The binder covers a largely helical surface of the flagellar export protein FliJ, where a strip of hydrophobic side chains is bordered by lysines and acidic residues. It is a 74-residue minibinder that meets this surface with its first and third helices.

Target sequence: MPRGVRKSSLLKLQEELKNTQDAIEQYKAAIKTQEERAKQIQEEIKLEEFKEISAILEEKNMSVTDLKEILLSKD

Starting binder sequence: HSMLEREVFILFVRLIRLERSNSPDKERNLKRTLNDLRRLRRRVKRSGDKDLLKIADWLVDNAEIMLRMVRRAQ

Backbone model:
Amino acid sequence: MPRGVRKSSLLKLQEELKNTQDAIEQYKAAIKTQEERAKQIQEEIKLEEFKEISAILEEKNMSVTDLKEILLSKD
Amino acid sequence: HSMLEREVFILFVRLIRLERSNSPDKERNLKRTLNDLRRLRRRVKRSGDKDLLKIADWLVDNAEIMLRMVRRAQ
Repeated sequence: MPRGVRKSSLLKLQEELKNTQDAIEQYKAAIKTQEERAKQIQEEIKLEEFKEISAILEEKNMSVTDLKEILLSKD
Repeated sequence: HSMLEREVFILFVRLIRLERSNSPDKERNLKRTLNDLRRLRRRVKRSGDKDLLKIADWLVDNAEIMLRMVRRAQ
């Protein structure tokens, strides 16, 4: 197709579909990355809460009964 | 304190010490402690003590988090 032949409407739509599908895959990858980071942050928060409760236990010489009260009150 | 309550408390203290540890054996010790926690959780579940089960679940969850973090750092 030499001499400056224009793309047909079909070829233009096929190219646009491909580009749109490629963009969708890029968005899916970005979502997956953010979901993984969010999961990591949730785990870091839980571990920081564990450290806080552990420090309270050691400072106050808490018993199993005290631990039950703290953990059950969060529900 | 019941026997199961005492065992939960022992593993809790062990997990506290492991979290703070920088030992090269940390991953291995976390795996062992996680296995002990899972076995203890099953015994607690069979006992019917729902409050203690929540504590055992909490310990298992945190041990799993710690193990993932240690492996991620390697």

Binder helix 1 lies against target Phe50, Ser54, Leu57 and Val64, while helix 3 runs from target Glu43 and Leu47, past Phe50, to Leu71 and Leu72. All structures and effects on binding described here are computational predictions, not measurements. Each step mutates the parent sequence, meaning the best design up to that point.

## Step 1: F12Y

The predicted interaction with the target is essentially unaffected by F12Y. Binder Phe12, in helix 1, packs against target Phe50, Leu57 and Leu67. Tyrosine keeps these contacts, reaches Met62 and hydrogen-bonds to Ser54, while binder Phe9 shifts from Leu57 toward Met62 and Ser63. The new bond may only repay the cost of removing the hydroxyl from water. The mutation is not kept.

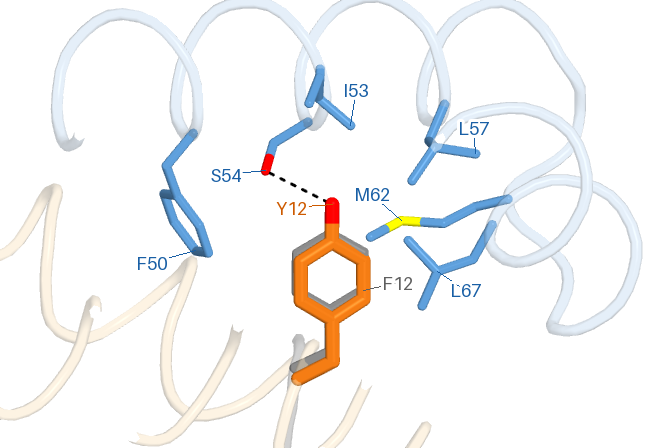
F12Y is shown near target Phe50, Ser54, Leu57, Met62 and Leu67, with the old side chain in gray, the new one in orange and target residues in blue. These views use one predicted model apiece and draw its polar contacts as dashes; the text follows the consensus of the predictions, so the two can differ.

## Step 2: D49Y

In the model, D49Y renders the binder no more or less sticky toward the target. Binder Asp49, in the loop before helix 3, only grazes target Lys68, whereas tyrosine hydrogen-bonds to it. Elsewhere, binder Leu52 loses its packing on Lys68 and binder Lys54 its salt bridge to target Asp75, which may offset the new bond. Asp49 stays.

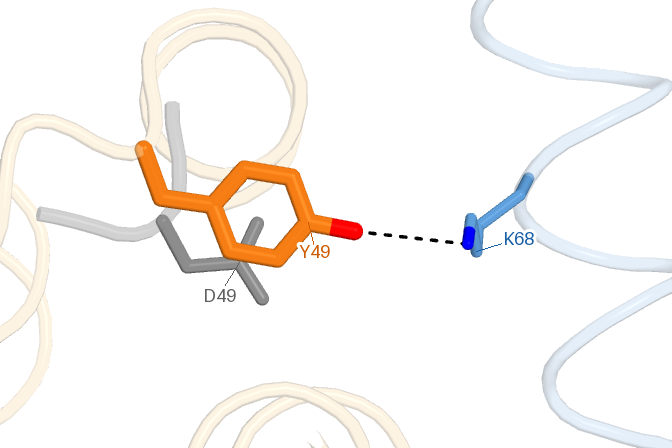
D49Y is shown beside target Lys68.

## Step 3: L52F

The modeled complex suggests that L52F leaves binding about where it is in the parent sequence. Binder Leu52, early in helix 3, rests on target Lys68. The larger phenylalanine also reaches Val64, but the salt bridge from binder Glu5 to Lys68 is lost. Added hydrophobic contact appears to be traded against a charge pair, and leucine is retained.

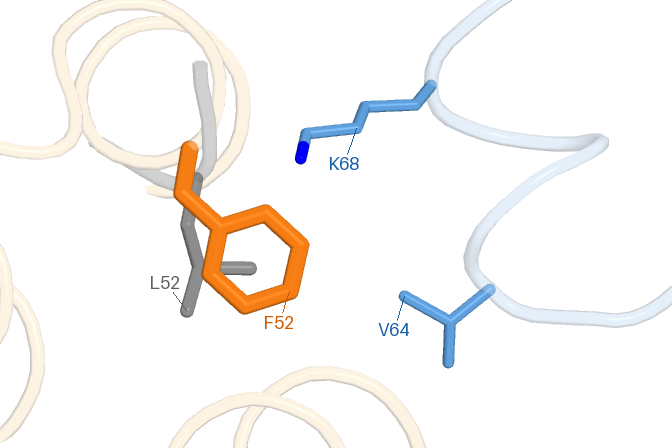
L52F is shown with target Val64 and Lys68.

## Step 4: I65W

In this binder, I65W is predicted to reduce binding sharply. Binder Ile65, in helix 3, packs against target Glu43 and Lys46, and tryptophan extends that contact to Leu47. The salt bridge from binder Asp61 to Lys46 disappears, and distant binder Phe9 moves from Leu57 to Ser63. A plausible reading is that the indole is too bulky for this site and disturbs how the helices sit. The mutation is discarded.

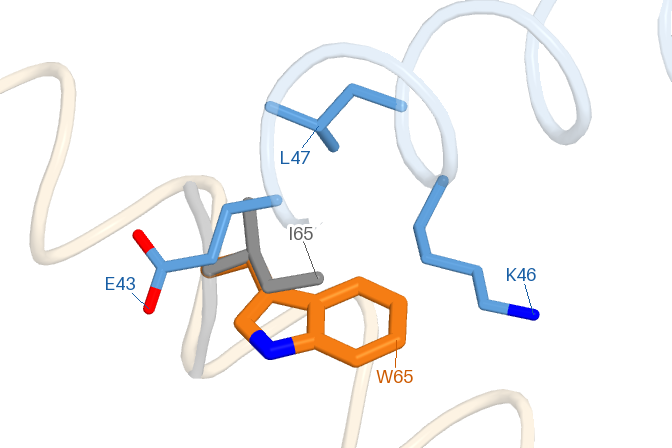
I65W is shown with target Glu43, Lys46 and Leu47.

## Step 5: F9M

The computed outcome of F9M is a gain in binding to the target. Binder Phe9, in helix 1, packs on target Leu57 and Val64. Methionine keeps Val64 and exchanges Leu57 for Met62 and Leu67, and neighboring binder Phe12 now reaches Met62 too. An aliphatic side chain probably settles into this hydrophobic patch more easily than a rigid ring. The gain comes despite loss of the salt bridge between binder Lys54 and target Asp75, and the F9M variant becomes the parent sequence.

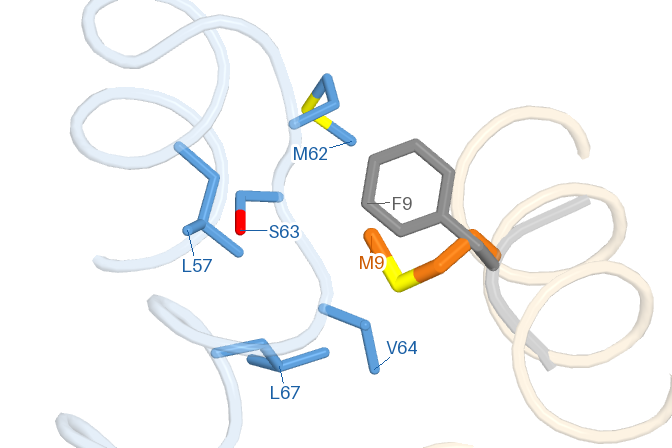
F9M is shown among target Leu57, Met62, Ser63, Val64 and Leu67.

## Step 6: R68N

For R68N, the prediction is that binding is unaffected. Binder Arg68, late in helix 3, forms a salt bridge with target Glu43, which the shorter, neutral asparagine scarcely reaches. Binder Arg72 also pairs with Glu43 in the parent sequence and may make up for the loss, and the bridge from binder Lys54 to target Asp75 reappears. Arg68 is retained.

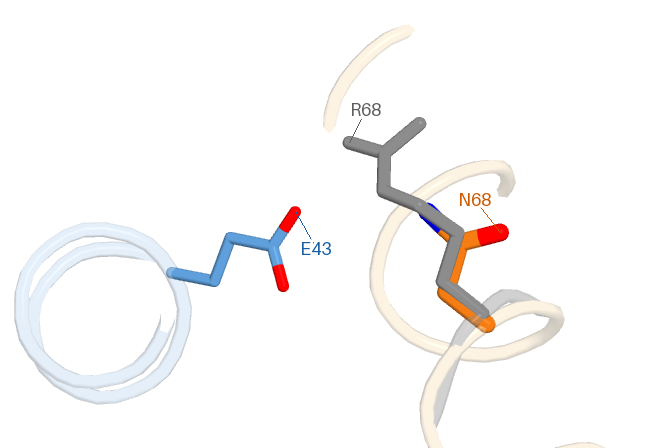
R68N is shown beside target Glu43.

## Step 7: M9I

The M9I variant is expected to interact with the target about as well as the parent sequence does. Isoleucine preserves the packing of binder Met9 on target Met62 and Val64 but falls short of Leu67. That contact therefore seems dispensable, and the advantage of methionine over phenylalanine may lie more in being aliphatic than in its reach. Met9 stays.

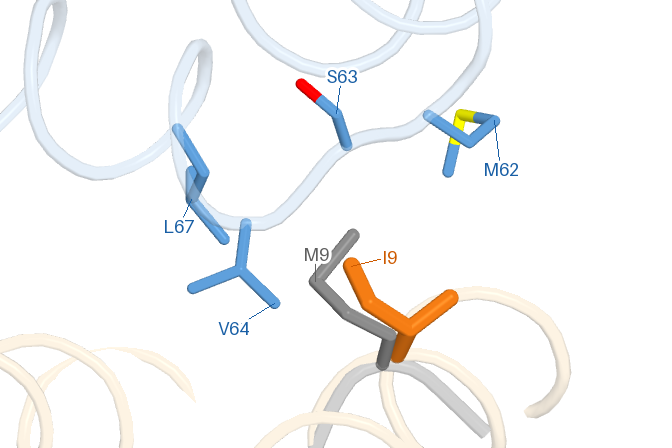
M9I is shown with target Met62, Ser63, Val64 and Leu67.

## Step 8: L15I

L15I makes the modeled binder neither more nor less sticky. Binder Leu15, in helix 1, packs against target Phe50, and isoleucine does the same. The two isomers evidently offer the ring a similar hydrophobic surface despite their different branching. The parent sequence is unchanged.

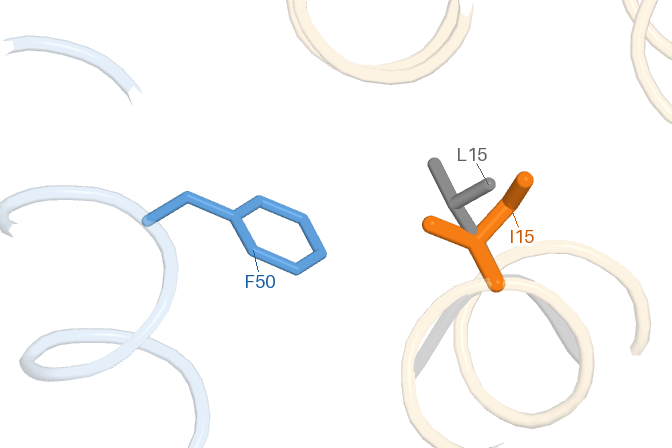
L15I is shown against target Phe50.

## Step 9: R72K

Modeling suggests that R72K does not appreciably change binding. Binder Arg72, near the end of helix 3, packs on target Gln40 and forms a salt bridge with Glu43. Lysine keeps the charge but makes no lasting contact with the target. Together with R68N, this suggests that either arginine can be spared at this edge of the interface, although replacing both is untested. Arg72 is kept.

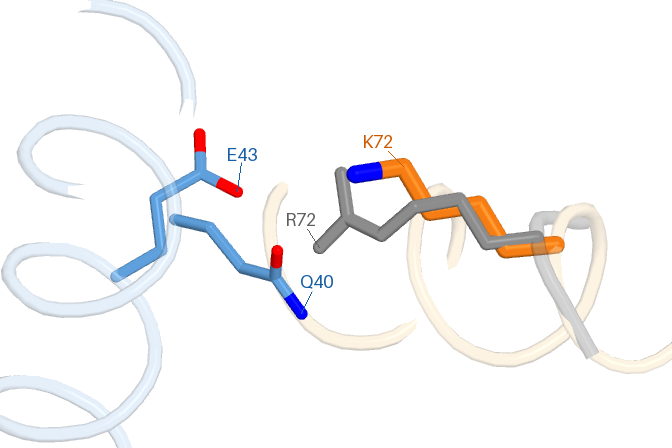
R72K is shown with target Gln40 and Glu43.

## Step 10: D49N

In this binder, D49N is not expected to alter binding. Binder Asp49 makes only glancing contact with target Lys68, and its neutral counterpart asparagine has no persistent partner on the target. Since tyrosine is also tolerated, this loop position seems to depend little on charge or size. The mutation is not adopted.

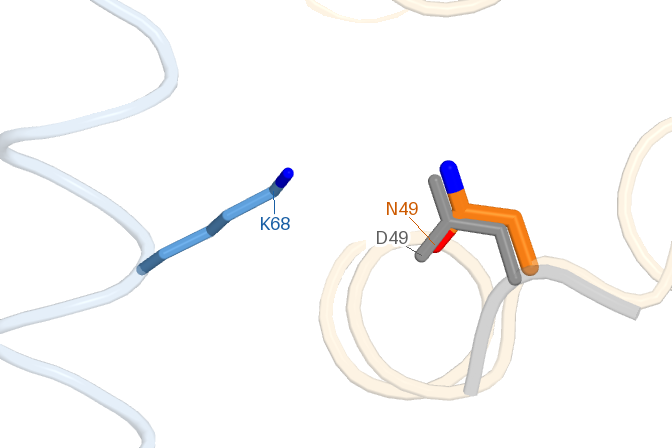
D49N is shown near target Lys68.

## Step 11: F12L

The predicted outcome of F12L is no real change in binding. In the current parent sequence, binder Phe12 touches target Phe50, Ser54, Leu57, Met62 and Leu67, while leucine retains only Phe50 and Met62. The contacts do not explain why so much packing can be given up, but phenylalanine, tyrosine and leucine all supply a sizable hydrophobic group, which may suffice. Phe12 remains.

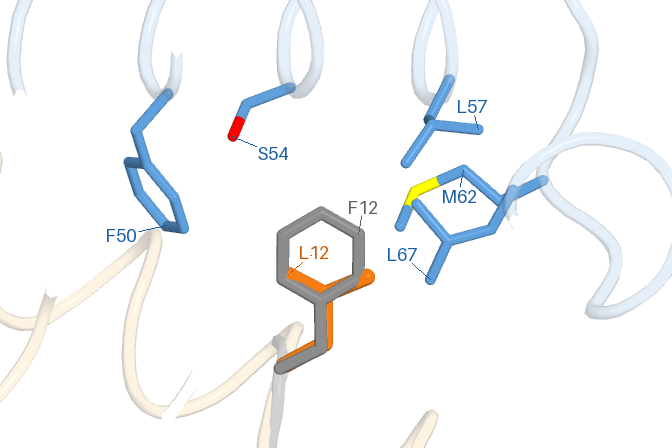
F12L is shown among target Phe50, Ser54, Leu57, Met62 and Leu67.

## Step 12: I55V

For I55V, the computed verdict is improved binding. Binder Ile55, in helix 3, packs on target Leu67, Lys68 and Leu71, and valine keeps all of these with one carbon fewer. The new contact lies on helix 1, where binder Val13 meets target Met62. The smaller side chain may let the binder settle more closely against the target, though the contacts do not establish this. I55V joins F9M in the parent sequence.

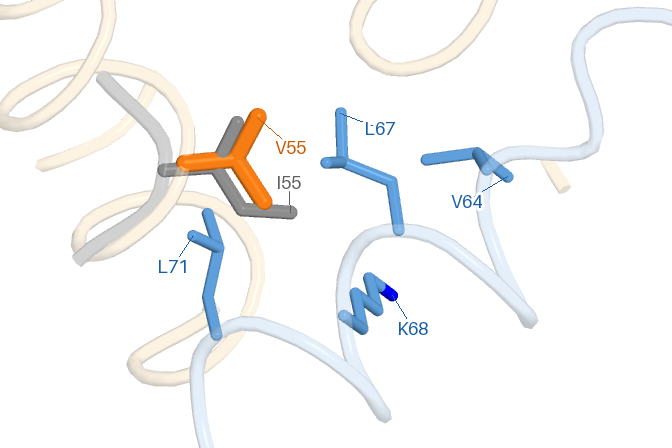
I55V is shown with target Val64, Leu67, Lys68 and Leu71.

## Step 13: K54D

The modeled interaction with the target suffers in the K54D variant. Binder Lys54, in helix 3, lays its long side chain on target Leu72 and pairs with Asp75. Aspartate does neither and only brushes Leu71, while binder Asp51 loses Leu72 and binder Met9 loses Leu67. Because the salt bridge lapses without evident harm in steps 2 and 5, the likelier causes are the lost packing and a negative charge placed near Asp75. Lys54 is retained.

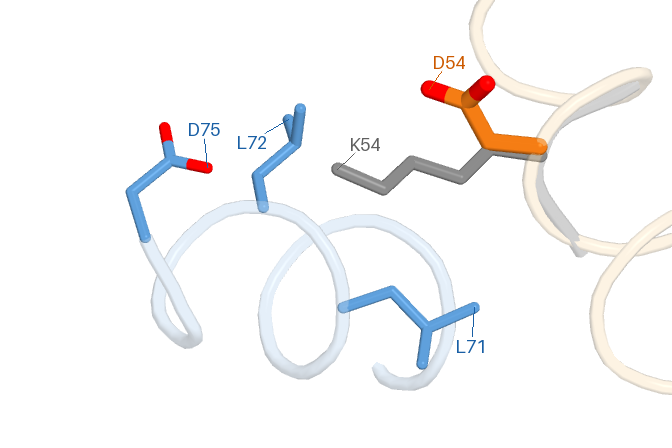
K54D is shown with target Leu71, Leu72 and Asp75.

## Step 14: L18A

L18A leaves the binder about as sticky as before in the prediction. Neither leucine nor alanine at this helix 1 position holds a contact with the target. Binder Glu19 loses its packing on target Lys51, and binder Asp61 its salt bridge to target Lys46, with no apparent cost. Loss of that bridge alone is thus unlikely to account for the effect of I65W. Leu18 stays.

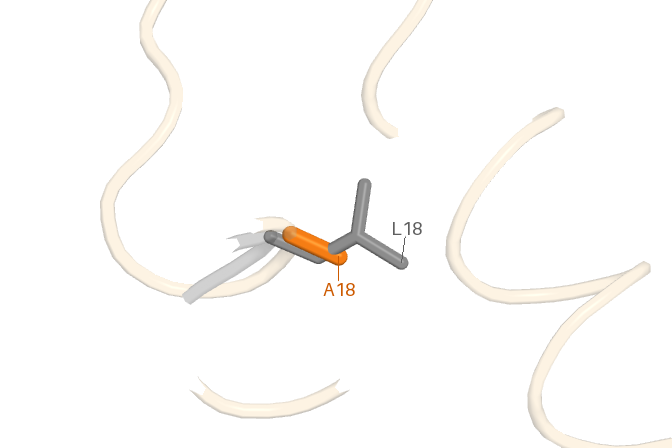
L18A is shown with no target residue close enough to be drawn.

## Step 15: V60I

The modeled complex indicates that V60I neither tightens nor loosens binding. Binder Val60 lies in helix 3 but does not engage the target, and neither does isoleucine. An extra carbon away from the interface apparently matters little, and the parent sequence stands.

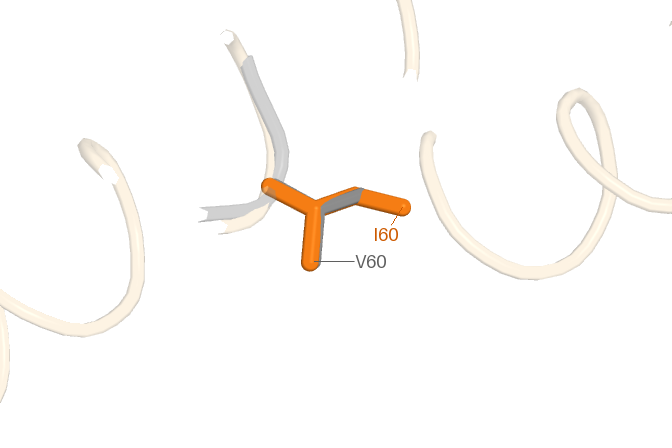
V60I is shown with no target residue in range.

## Step 16: N22D

N22D is predicted to leave binding unaltered. Binder Asn22 sits in the loop after helix 1, clear of the target, and aspartate likewise finds no partner there. The added negative charge is probably too remote to matter. The mutation is not kept.

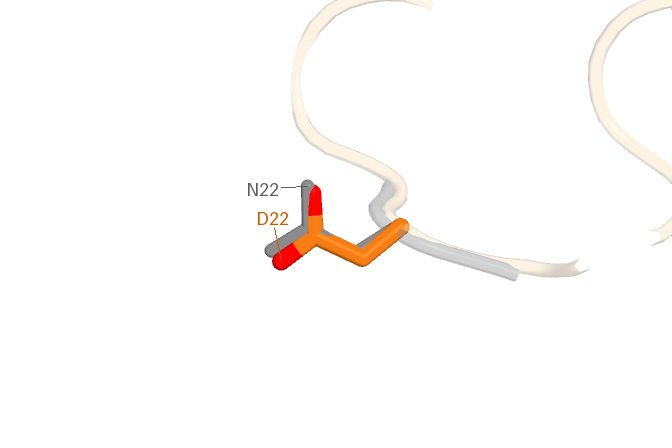
N22D is shown with no target residue near enough to appear.

## The resulting design

The best design is F9M/I55V. It has a confidently modeled interface and is predicted to bind better than the starting binder.

Final binder sequence: HSMLEREVMILFVRLIRLERSNSPDKERNLKRTLNDLRRLRRRVKRSGDKDLLKVADWLVDNAEIMLRMVRRAQ

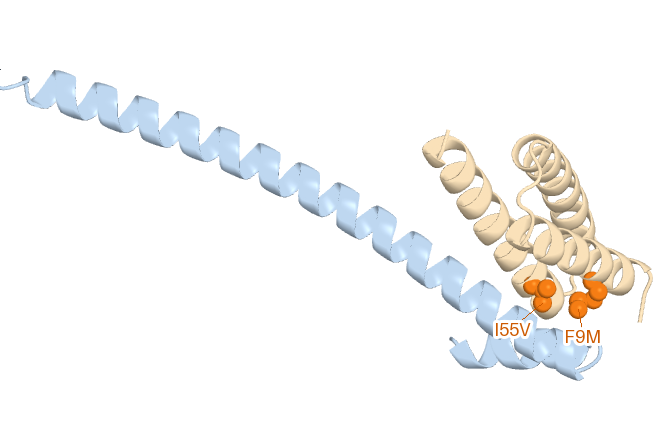
The whole final complex is shown with the target in pale blue, the binder in pale orange and the side chains that differ from the start as orange spheres.

The predictions favor a well-fitted hydrophobic center over added bulk. Target Phe50 is surrounded by binder Phe12, Leu15, Ile16, Trp58, Asn62 and Met66, and binder Met66 and Met69 cover target Leu47. Of these binder positions only 12 and 15 are varied, and both accept other hydrophobic side chains. Against target Met62 and Val64, binder position 9 does best with an aliphatic residue, methionine or isoleucine. Against target Leu67, Lys68 and Leu71, binder position 55 does better with valine than with isoleucine.

At the rim, the models favor keeping a long, positive side chain at binder position 54, beside target Leu72 and Asp75, and a moderately sized hydrophobic one at position 65, against target Glu43 and Lys46. Individual salt bridges to target Glu43, Lys46 and Lys68 appear expendable, and the new hydrogen bonds from tyrosine at binder position 12 or 49 bring no predicted benefit. The substitutions to avoid are aspartate at binder position 54 and, above all, tryptophan at position 65.